# Substitutions in a minibinder against a DUF2969 protein

The target is a DUF2969 domain-containing protein from Enterococcaceae.

Target sequence: MKKNKPVEVEIKEVNGHDELLIGKKVIGKVAKTADEKFQVETTDGILGVFKSQDDAYEEVLKHWNLNN

Starting binder sequence: EEEEEEIEELLRRLRGFEVGRYIVYPPEDREVPYWEFRDRETGRRTFYLFKGSTPESEIDAFAIERLRELLAEEEEEQ

Predicted complex (target, then binder):
């Protein structure tokens, strides 16, 4: 049983926002808002708005870990 | 003594640790442990995401092995 293999997540810029992917599957999107914050969207919808890009990426990763 | 090399590496981690064409960032004390690898030549960013229950020693072991793989690949690209 495999126990410590990480999941590889890539970031790609698409149409002015970032998509986070595992393989070919988009697991979340991060888009900059007009007030210079970062909106996070997943398949469960919009999860929140964050003050920094890193926080937004982490929310996508956290959401994936909680559901997988 | 290797402690001085470790201090130098920690200082590089504040700005990213450069290994050839890659910059790597270790996990911070966060709920969501991951290593970030950035390829400076293409701009590609990759996260290696671990489950929150993963022991720190296993997270570090993977990063060391992955770093060795990257260094070996760079040497092959003569």
């Amino acid at each position: 049983m495999k126990k410590n293999k990480p999941v590889e997540v890539e970031i790609k810029e698409v149409n002015g926002h970032d998509e986070l992917l595992i393989g070919k599957k988009v697991i979340g999107k991060v888009a900059k808002t007009a007030d210079e914050k970062f909106q996070v969207e997943t398949t469960d919808g919009i999860l929140g708005v964050f003050k920094s890009q890193d926080d937004a990426y982490e929310e996508v990763l956290k959401h994936w870990n909680l559901n997988n | 003594e290797e402690e001085e090399e470790e201090i130098e590496e920690l200082l590089r981690r504040l700005r990213g640790f450069e290994v050839g064409r890659y910059i790597v960032y270790p996990p911070e004390d966060r709920e969501v442990p991951y290593w970030e690898f950035r390829d400076r030549e293409t701009g590609r960013r990759t996260f290696y995401l671990f489950k929150g229950s993963t022991p720190e020693s296993e997270i570090d072991a993977f990063a060391i092995e992955r770093l060795r793989e990257l260094l070996a690949e760079e040497e092959e690209e003569q």

All structures and binding effects described here are computed predictions, not experimental measurements.

## V32->D and Y34->L

Binder loop residue V32 rests against the target's helical L61 and K62. Binder strand residue Y34 touches target L61 and hydrogen-bonds to target E58. Is the V32->D, Y34->L variant a stronger binder?

Prediction: No, it's a weaker binder, so the starting design remains the parent, the best design so far. Binder D32 and K51 hydrogen-bond to target N65, and L34 still touches L61. The lost valine packing and tyrosine hydrogen bond probably outweigh the new bonds, though neither substitution is tested alone.

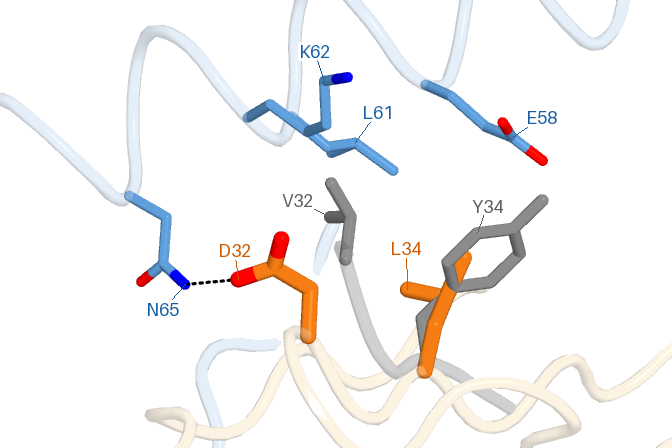
V32->D and Y34->L near target E58, L61, K62 and N65, with old side chains gray, new ones orange and target residues blue. These views use one predicted model apiece and draw its polar contacts as dashes; the discussion ignores those that don't recur across predictions.

## E31->D

Binder loop residue E31 forms a salt bridge with target K62. Is the E31->D variant likely to gain or lose affinity?

Prediction: Likely neither; affinity probably holds, and the parent stays. The shorter aspartate makes no lasting target contact, suggesting that this bridge contributes little.

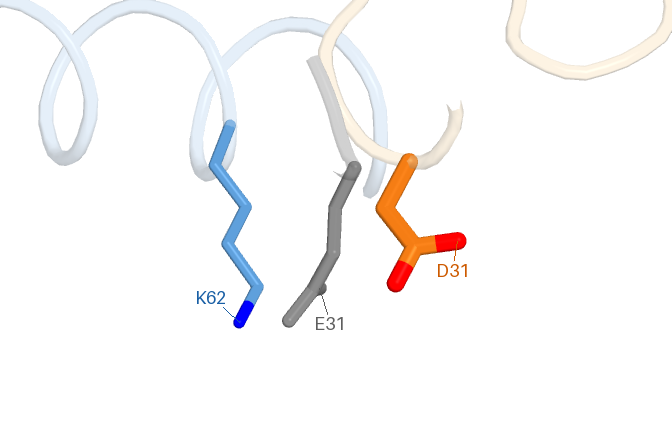
E31->D beside target K62.

## P26->R and W35->F

Neither P26, in a binder loop, nor W35, in its third strand, consistently touches the target. Do P26->R and W35->F sacrifice binding strength?

Prediction: No, strength is preserved. The new residues also stay off the interface, which may explain the tolerance. Neither is kept.

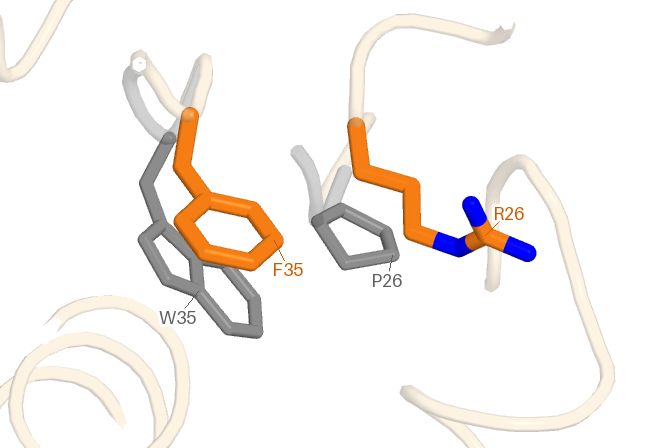
P26->R and W35->F, with no target residue close enough to draw.

## Y34->Q and R45->E

Binder Y34 contacts target E58 and L61. R45, in the binder's fourth strand, pairs backbones with target I11 and lies against I11 and Y57. Is the Y34->Q, R45->E variant a stronger binder?

Prediction: No, it's a far weaker binder, and the parent stands. Binder Q34 only grazes L61, while E45 keeps I11 but loses Y57. Reduced coverage of the target helix is a plausible cause, as is placing a negative charge near target D54.

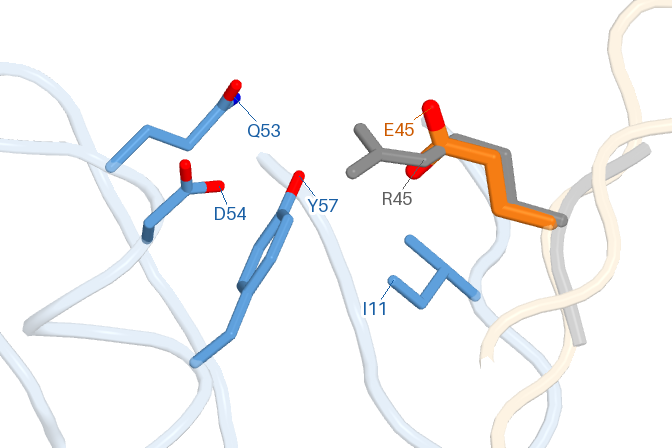
R45->E with target I11, Q53, D54 and Y57.

## L49->N and F62->V

Binder L49, also in the fourth strand, pairs backbones with target V7 and touches target L61 and N65. F62, in the binder's second helix, rests on target P6. Is the L49->N, F62->V variant likely to gain or lose affinity?

Prediction: Likely to lose a great deal, so it is set aside. Its placement on the target is too uncertain to assign contacts. A polar asparagine and a smaller valine could each undermine hydrophobic packing.

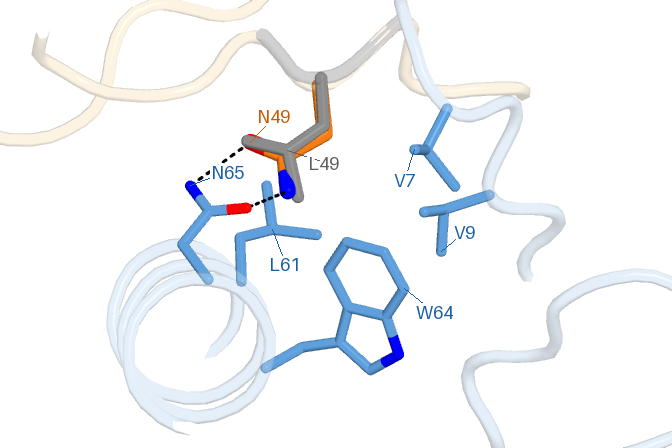
L49->N with target V7, V9, L61, W64 and N65.

## L49->W and E58->K

Binder L49 sits against target L61 and N65, while the binder's own E58, in its second helix, brushes target N4. Do L49->W and E58->K sacrifice binding strength?

Prediction: Yes, strength is sacrificed, and the parent stays. Binder W49 touches target V7, L61 and W64, and K58 has no stable partner. Binder Y34 loses target E58, and binder F47 loses target V9. The bulky indole may unsettle its neighbors, although the charge reversal could also matter.

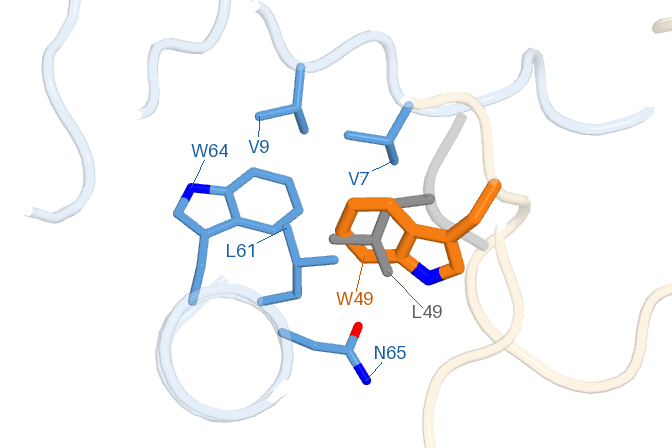
L49->W among target V7, V9, L61, W64 and N65.

## F62->Y

The ring of binder F62 meets P6 in a target loop. Is the F62->Y variant a stronger binder?

Prediction: No, it binds about as well and is not adopted. Tyrosine also rests on P6, so the added hydroxyl apparently offers little.

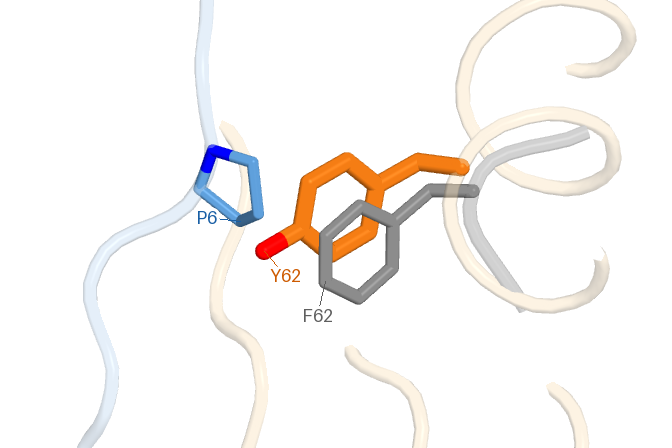
F62->Y beside target P6.

## K51->Y and E58->P

Binder loop residue K51 lightly touches target N65, and binder E58 brushes target N4. Is the K51->Y, E58->P variant likely to gain or lose affinity?

Prediction: Likely to lose much of its affinity, leaving the parent in place. Binder Y51 reaches target V7 and W64, but P58 makes no lasting contact and binder F50 loses its backbone hydrogen bond to N65. Tyrosine may displace the loop, or proline may disturb the binder's helix.

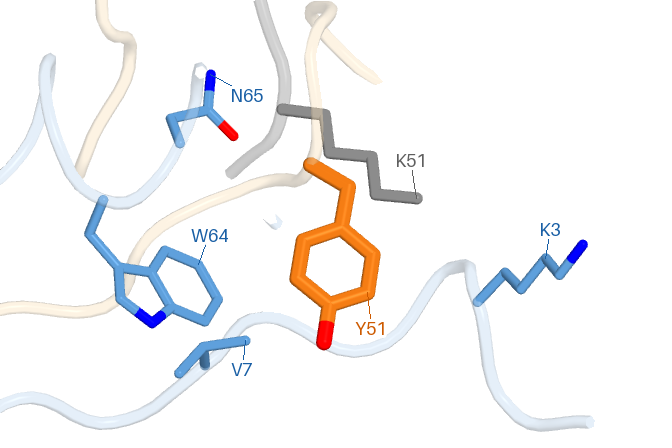
K51->Y with target K3, V7, W64 and N65.

## F62->W

Binder F62 lies against target P6. Does F62->W sacrifice binding strength?

Prediction: No, strength improves, and this variant becomes the parent. Tryptophan keeps the P6 contact, and its broader aromatic face probably covers the proline ring better. Elsewhere, a salt bridge forms between binder R12 and target D54, while that between binder R44 and target E10 disappears.

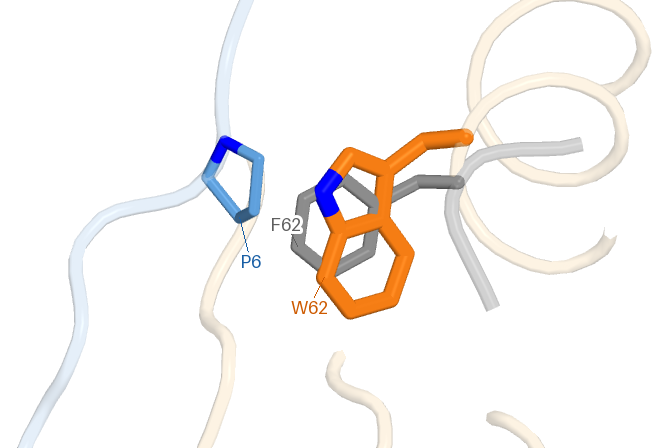
F62->W beside target P6.

## E1->S and G52->P

E1, at the binder's N terminus, has no regular target contact, and binder loop residue G52 grazes target N65. Is the E1->S, G52->P variant a stronger binder?

Prediction: Yes, stronger, and both substitutions join W62 in the parent. Contacts at these positions are unchanged. Binder E31 picks up a salt bridge to target K62, and binder L49 loses a contact with target W64, which hardly explains the gain. Proline may stiffen the loop, but its effect is not separated from the serine's.

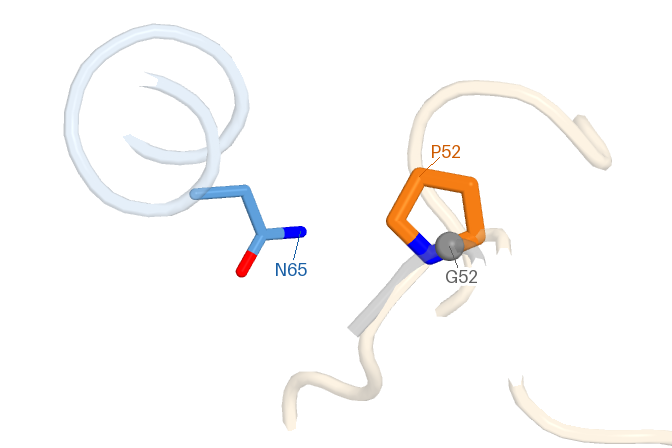
G52->P beside target N65.

## F47->Y and L49->V

Binder strand residue F47 pairs backbones with target V9 and nestles among target I11, L20, Y57 and L61. Binder L49 touches target L61 and N65. Is the F47->Y, L49->V variant likely to gain or lose affinity?

Prediction: Likely to lose affinity, so the parent stays. Backbone pairing survives, but Y47 loses L20 and V49 loses N65. From this variant alone, either loss could be responsible.

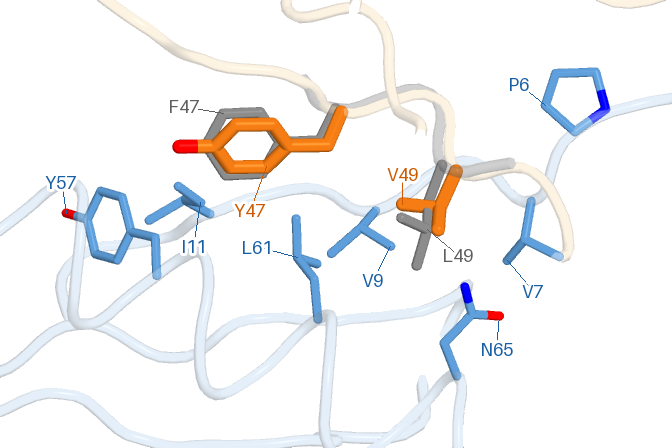
F47->Y and L49->V with target P6, V7, V9, I11, Y57, L61 and N65.

## R13->A

R13, in the binder's first helix, has no persistent target partner. Does R13->A sacrifice binding strength?

Prediction: No, strength is preserved. Alanine has no partner either, so the arginine seems dispensable for binding. The parent is unchanged.

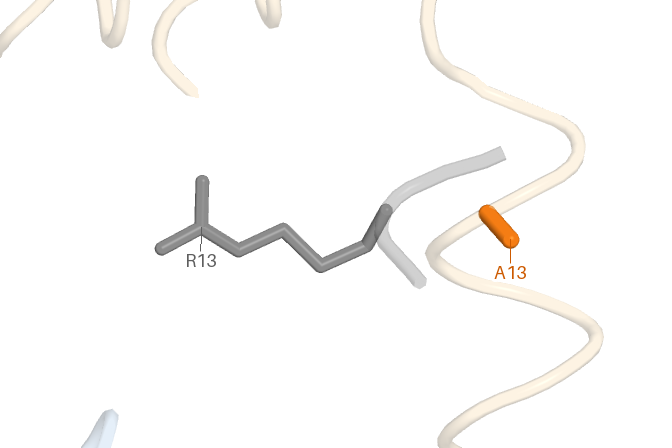
R13->A, with the old binder overlaid on the new pose and no target residue close enough to draw.

## V19->L and L49->V

V19, in the binder's first strand, lies off the interface, whereas binder L49 meets target L61 and N65. Is the V19->L, L49->V variant a stronger binder?

Prediction: No, it's a weaker binder and is dropped. Binder L19 stays out of contact, and V49 trades target N65 for V9. Binder Y34 loses target E58, binder R30 forms a salt bridge with target D55, and binder E28 approaches the like-charged target D54. Suspicion falls on L49->V, shared with the earlier weakened pair.

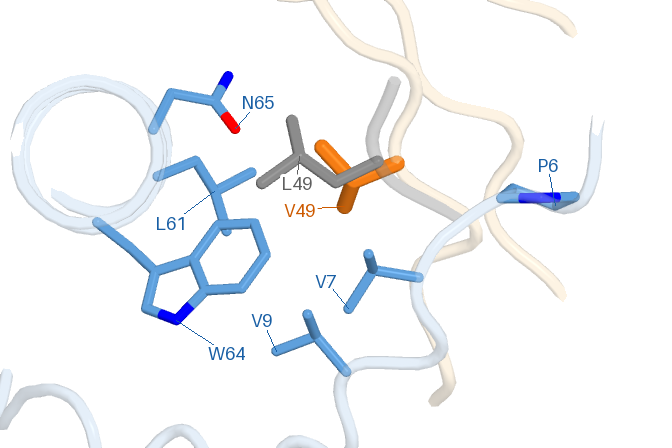
L49->V with target P6, V7, V9, L61, W64 and N65.

## F47->Y

Binder F47 occupies the patch formed by target I11, L20, Y57 and L61. Is the variant with F47->Y alone likely to gain or lose affinity?

Prediction: Likely neither; affinity probably holds, and the parent keeps F47. Tyrosine loses L20 but retains the rest of the patch and the backbone pairing. This points to valine as the problem in the F47->Y, L49->V pair.

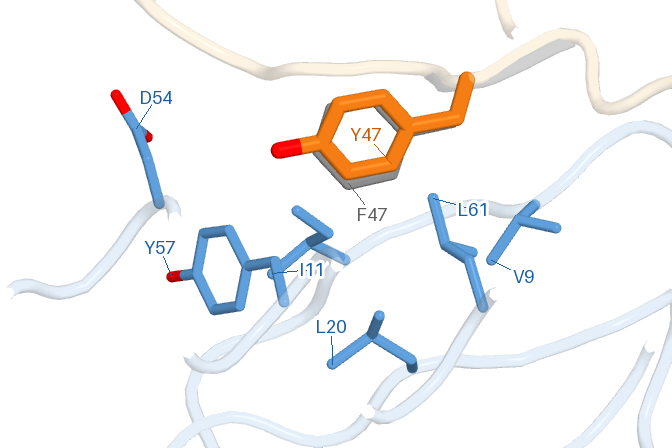
F47->Y among target V9, I11, L20, D54, Y57 and L61.

## D29->A and E31->D

In a binder loop, D29 sits near the like-charged target E58, and E31 forms a salt bridge with target K62. Do D29->A and E31->D sacrifice binding strength?

Prediction: No, strength is preserved, though neither is carried forward. Alanine removes the like-charge pairing, and D31 keeps the bridge with less packing. These loop charges appear to have little net influence.

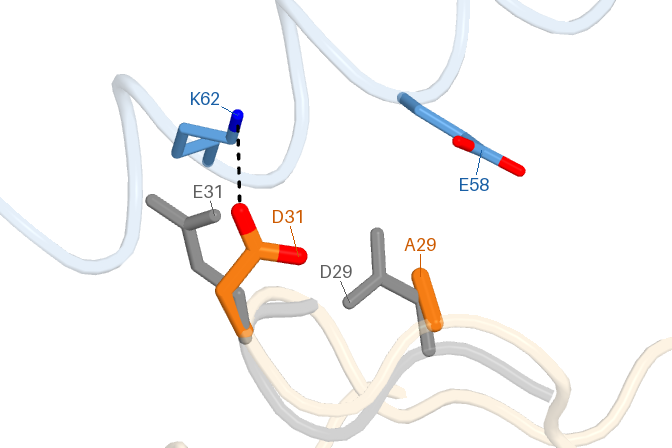
E31->D and D29->A near target E58 and K62.

## L49->V

Binder L49 reaches from its backbone pairing with target V7 across to target L61 and N65. Is the variant with L49->V alone a stronger binder?

Prediction: No, it's a weaker binder, so the parent keeps leucine. Valine holds the pairing and L61 but loses N65. This substitution is enough to lower predicted affinity, probably because valine is too short to fit snugly against the target helix.

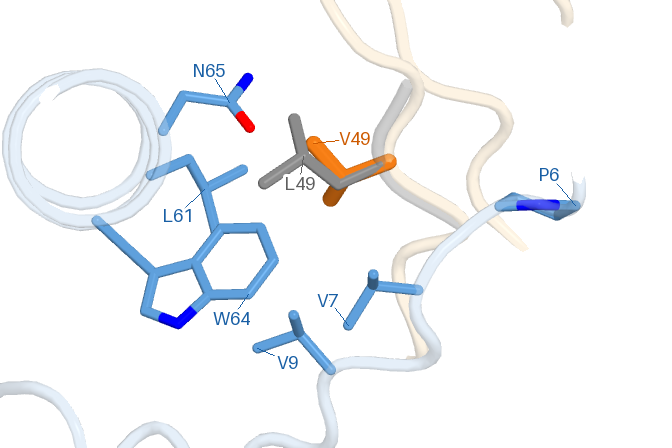
L49->V beside target P6, V7, V9, L61, W64 and N65.

## T46->Y and K51->S

Binder strand residue T46 touches target E8. In the current parent, binder K51 hydrogen-bonds to the backbone of target N65 and N68. Is the T46->Y, K51->S variant likely to gain or lose affinity?

Prediction: Likely to lose affinity sharply, and the parent stands. Binder Y46 spreads over target E8 and E10, but S51 only grazes N65, and binder E31 loses its bridge to target K62. Serine probably lacks the reach and charge to hold the end of the target helix, although tyrosine may share the blame.

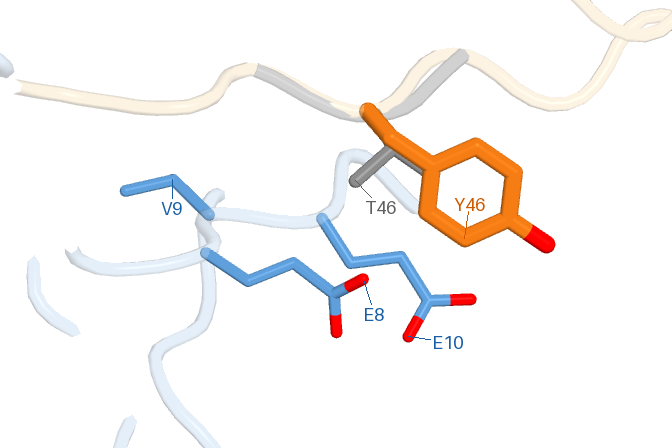
T46->Y with target E8, V9 and E10.

## L49->F

The side chain of binder L49 contacts target L61 and N65. Does L49->F sacrifice binding strength?

Prediction: Yes, strength is sacrificed, and leucine stays. Phenylalanine keeps those contacts and adds packing with target V7, V9 and W64, yet binder Y34 loses target E58 and binder E28 nears the like-charged target D54. As with tryptophan, the larger ring may gain local contact at the expense of the overall fit.

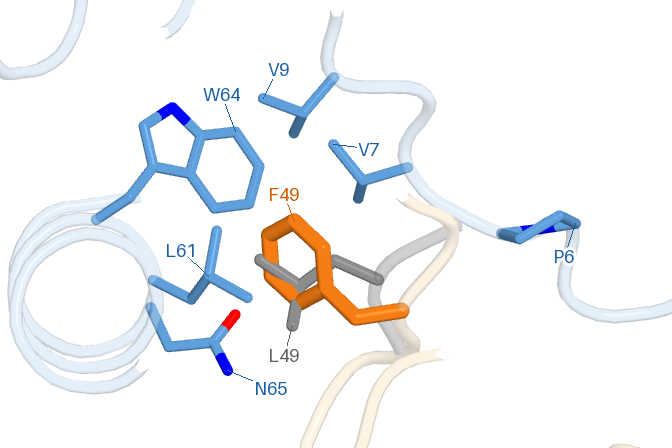
L49->F among target P6, V7, V9, L61, W64 and N65.

## Y48->F and W62->F

Binder strand residue Y48 lies against target P6 and E8, and binder W62 also covers P6. Is the Y48->F, W62->F variant a stronger binder?

Prediction: No, it's a weaker binder and is not kept. Both phenylalanines retain the same partners, so the contacts alone give no explanation. Undoing the favorable F62->W is a likely cause, though the Y48 hydroxyl could also matter.

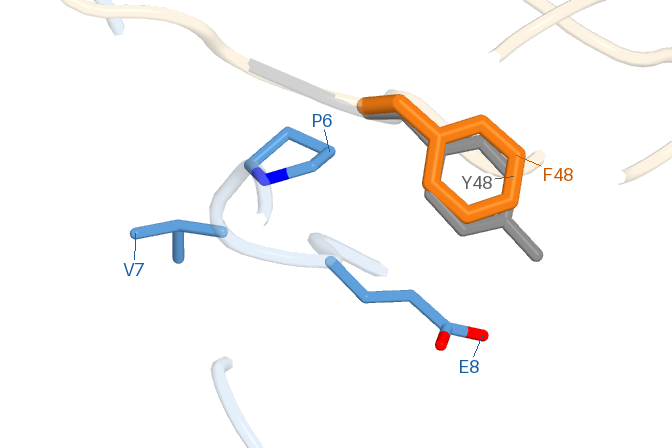
Y48->F with target P6, V7 and E8.

## The best design and what this target wants

The best design carries E1->S, G52->P and F62->W. It is predicted to bind far better than the starting design, with a confidently modelled interface.

Final binder sequence: SEEEEEIEELLRRLRGFEVGRYIVYPPEDREVPYWEFRDRETGRRTFYLFKPSTPESEIDAWAIERLRELLAEEEEEQ

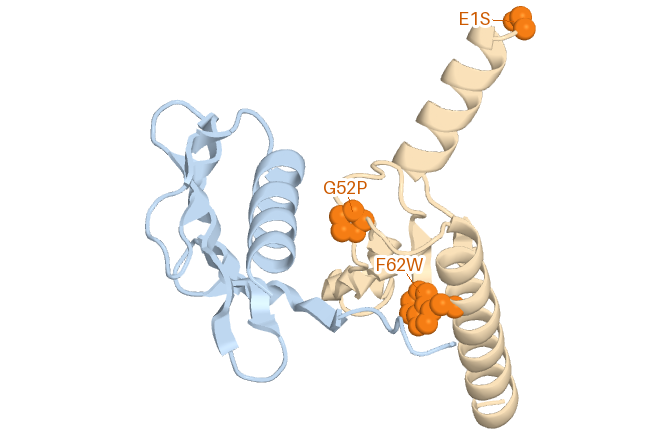
The whole final complex, with the target pale blue, the binder pale orange and side chains that differ from the start as orange spheres.

The predictions favor a binder strand that pairs R45, F47 and L49 with the backbone of target I11, V9 and V7, while their side chains reach the target helix. Binder position 47 accepts phenylalanine or tyrosine. Position 49 favors leucine: valine and phenylalanine each lower predicted affinity, as do pairs containing asparagine or tryptophan. Target P6 suits aromatic cover from binder positions 48 and 62, with tryptophan the best tried at 62.

The predictions also favor keeping binder V32 and Y34 against the target helix, R45 near target Y57 and D54, and K51 at that helix's end, although this evidence comes from paired substitutions. Binder S1 and P52 are likewise supported only together. The changes tried at binder positions 13, 26, 29, 31 and 35 matter little.

The predictions argue against trading these interface residues for extra bulk, and suggest caution with an acid at binder position 45 or a proline within the binder's second helix. Added contacts at one site can come with lost contacts at another and weaker predicted binding overall.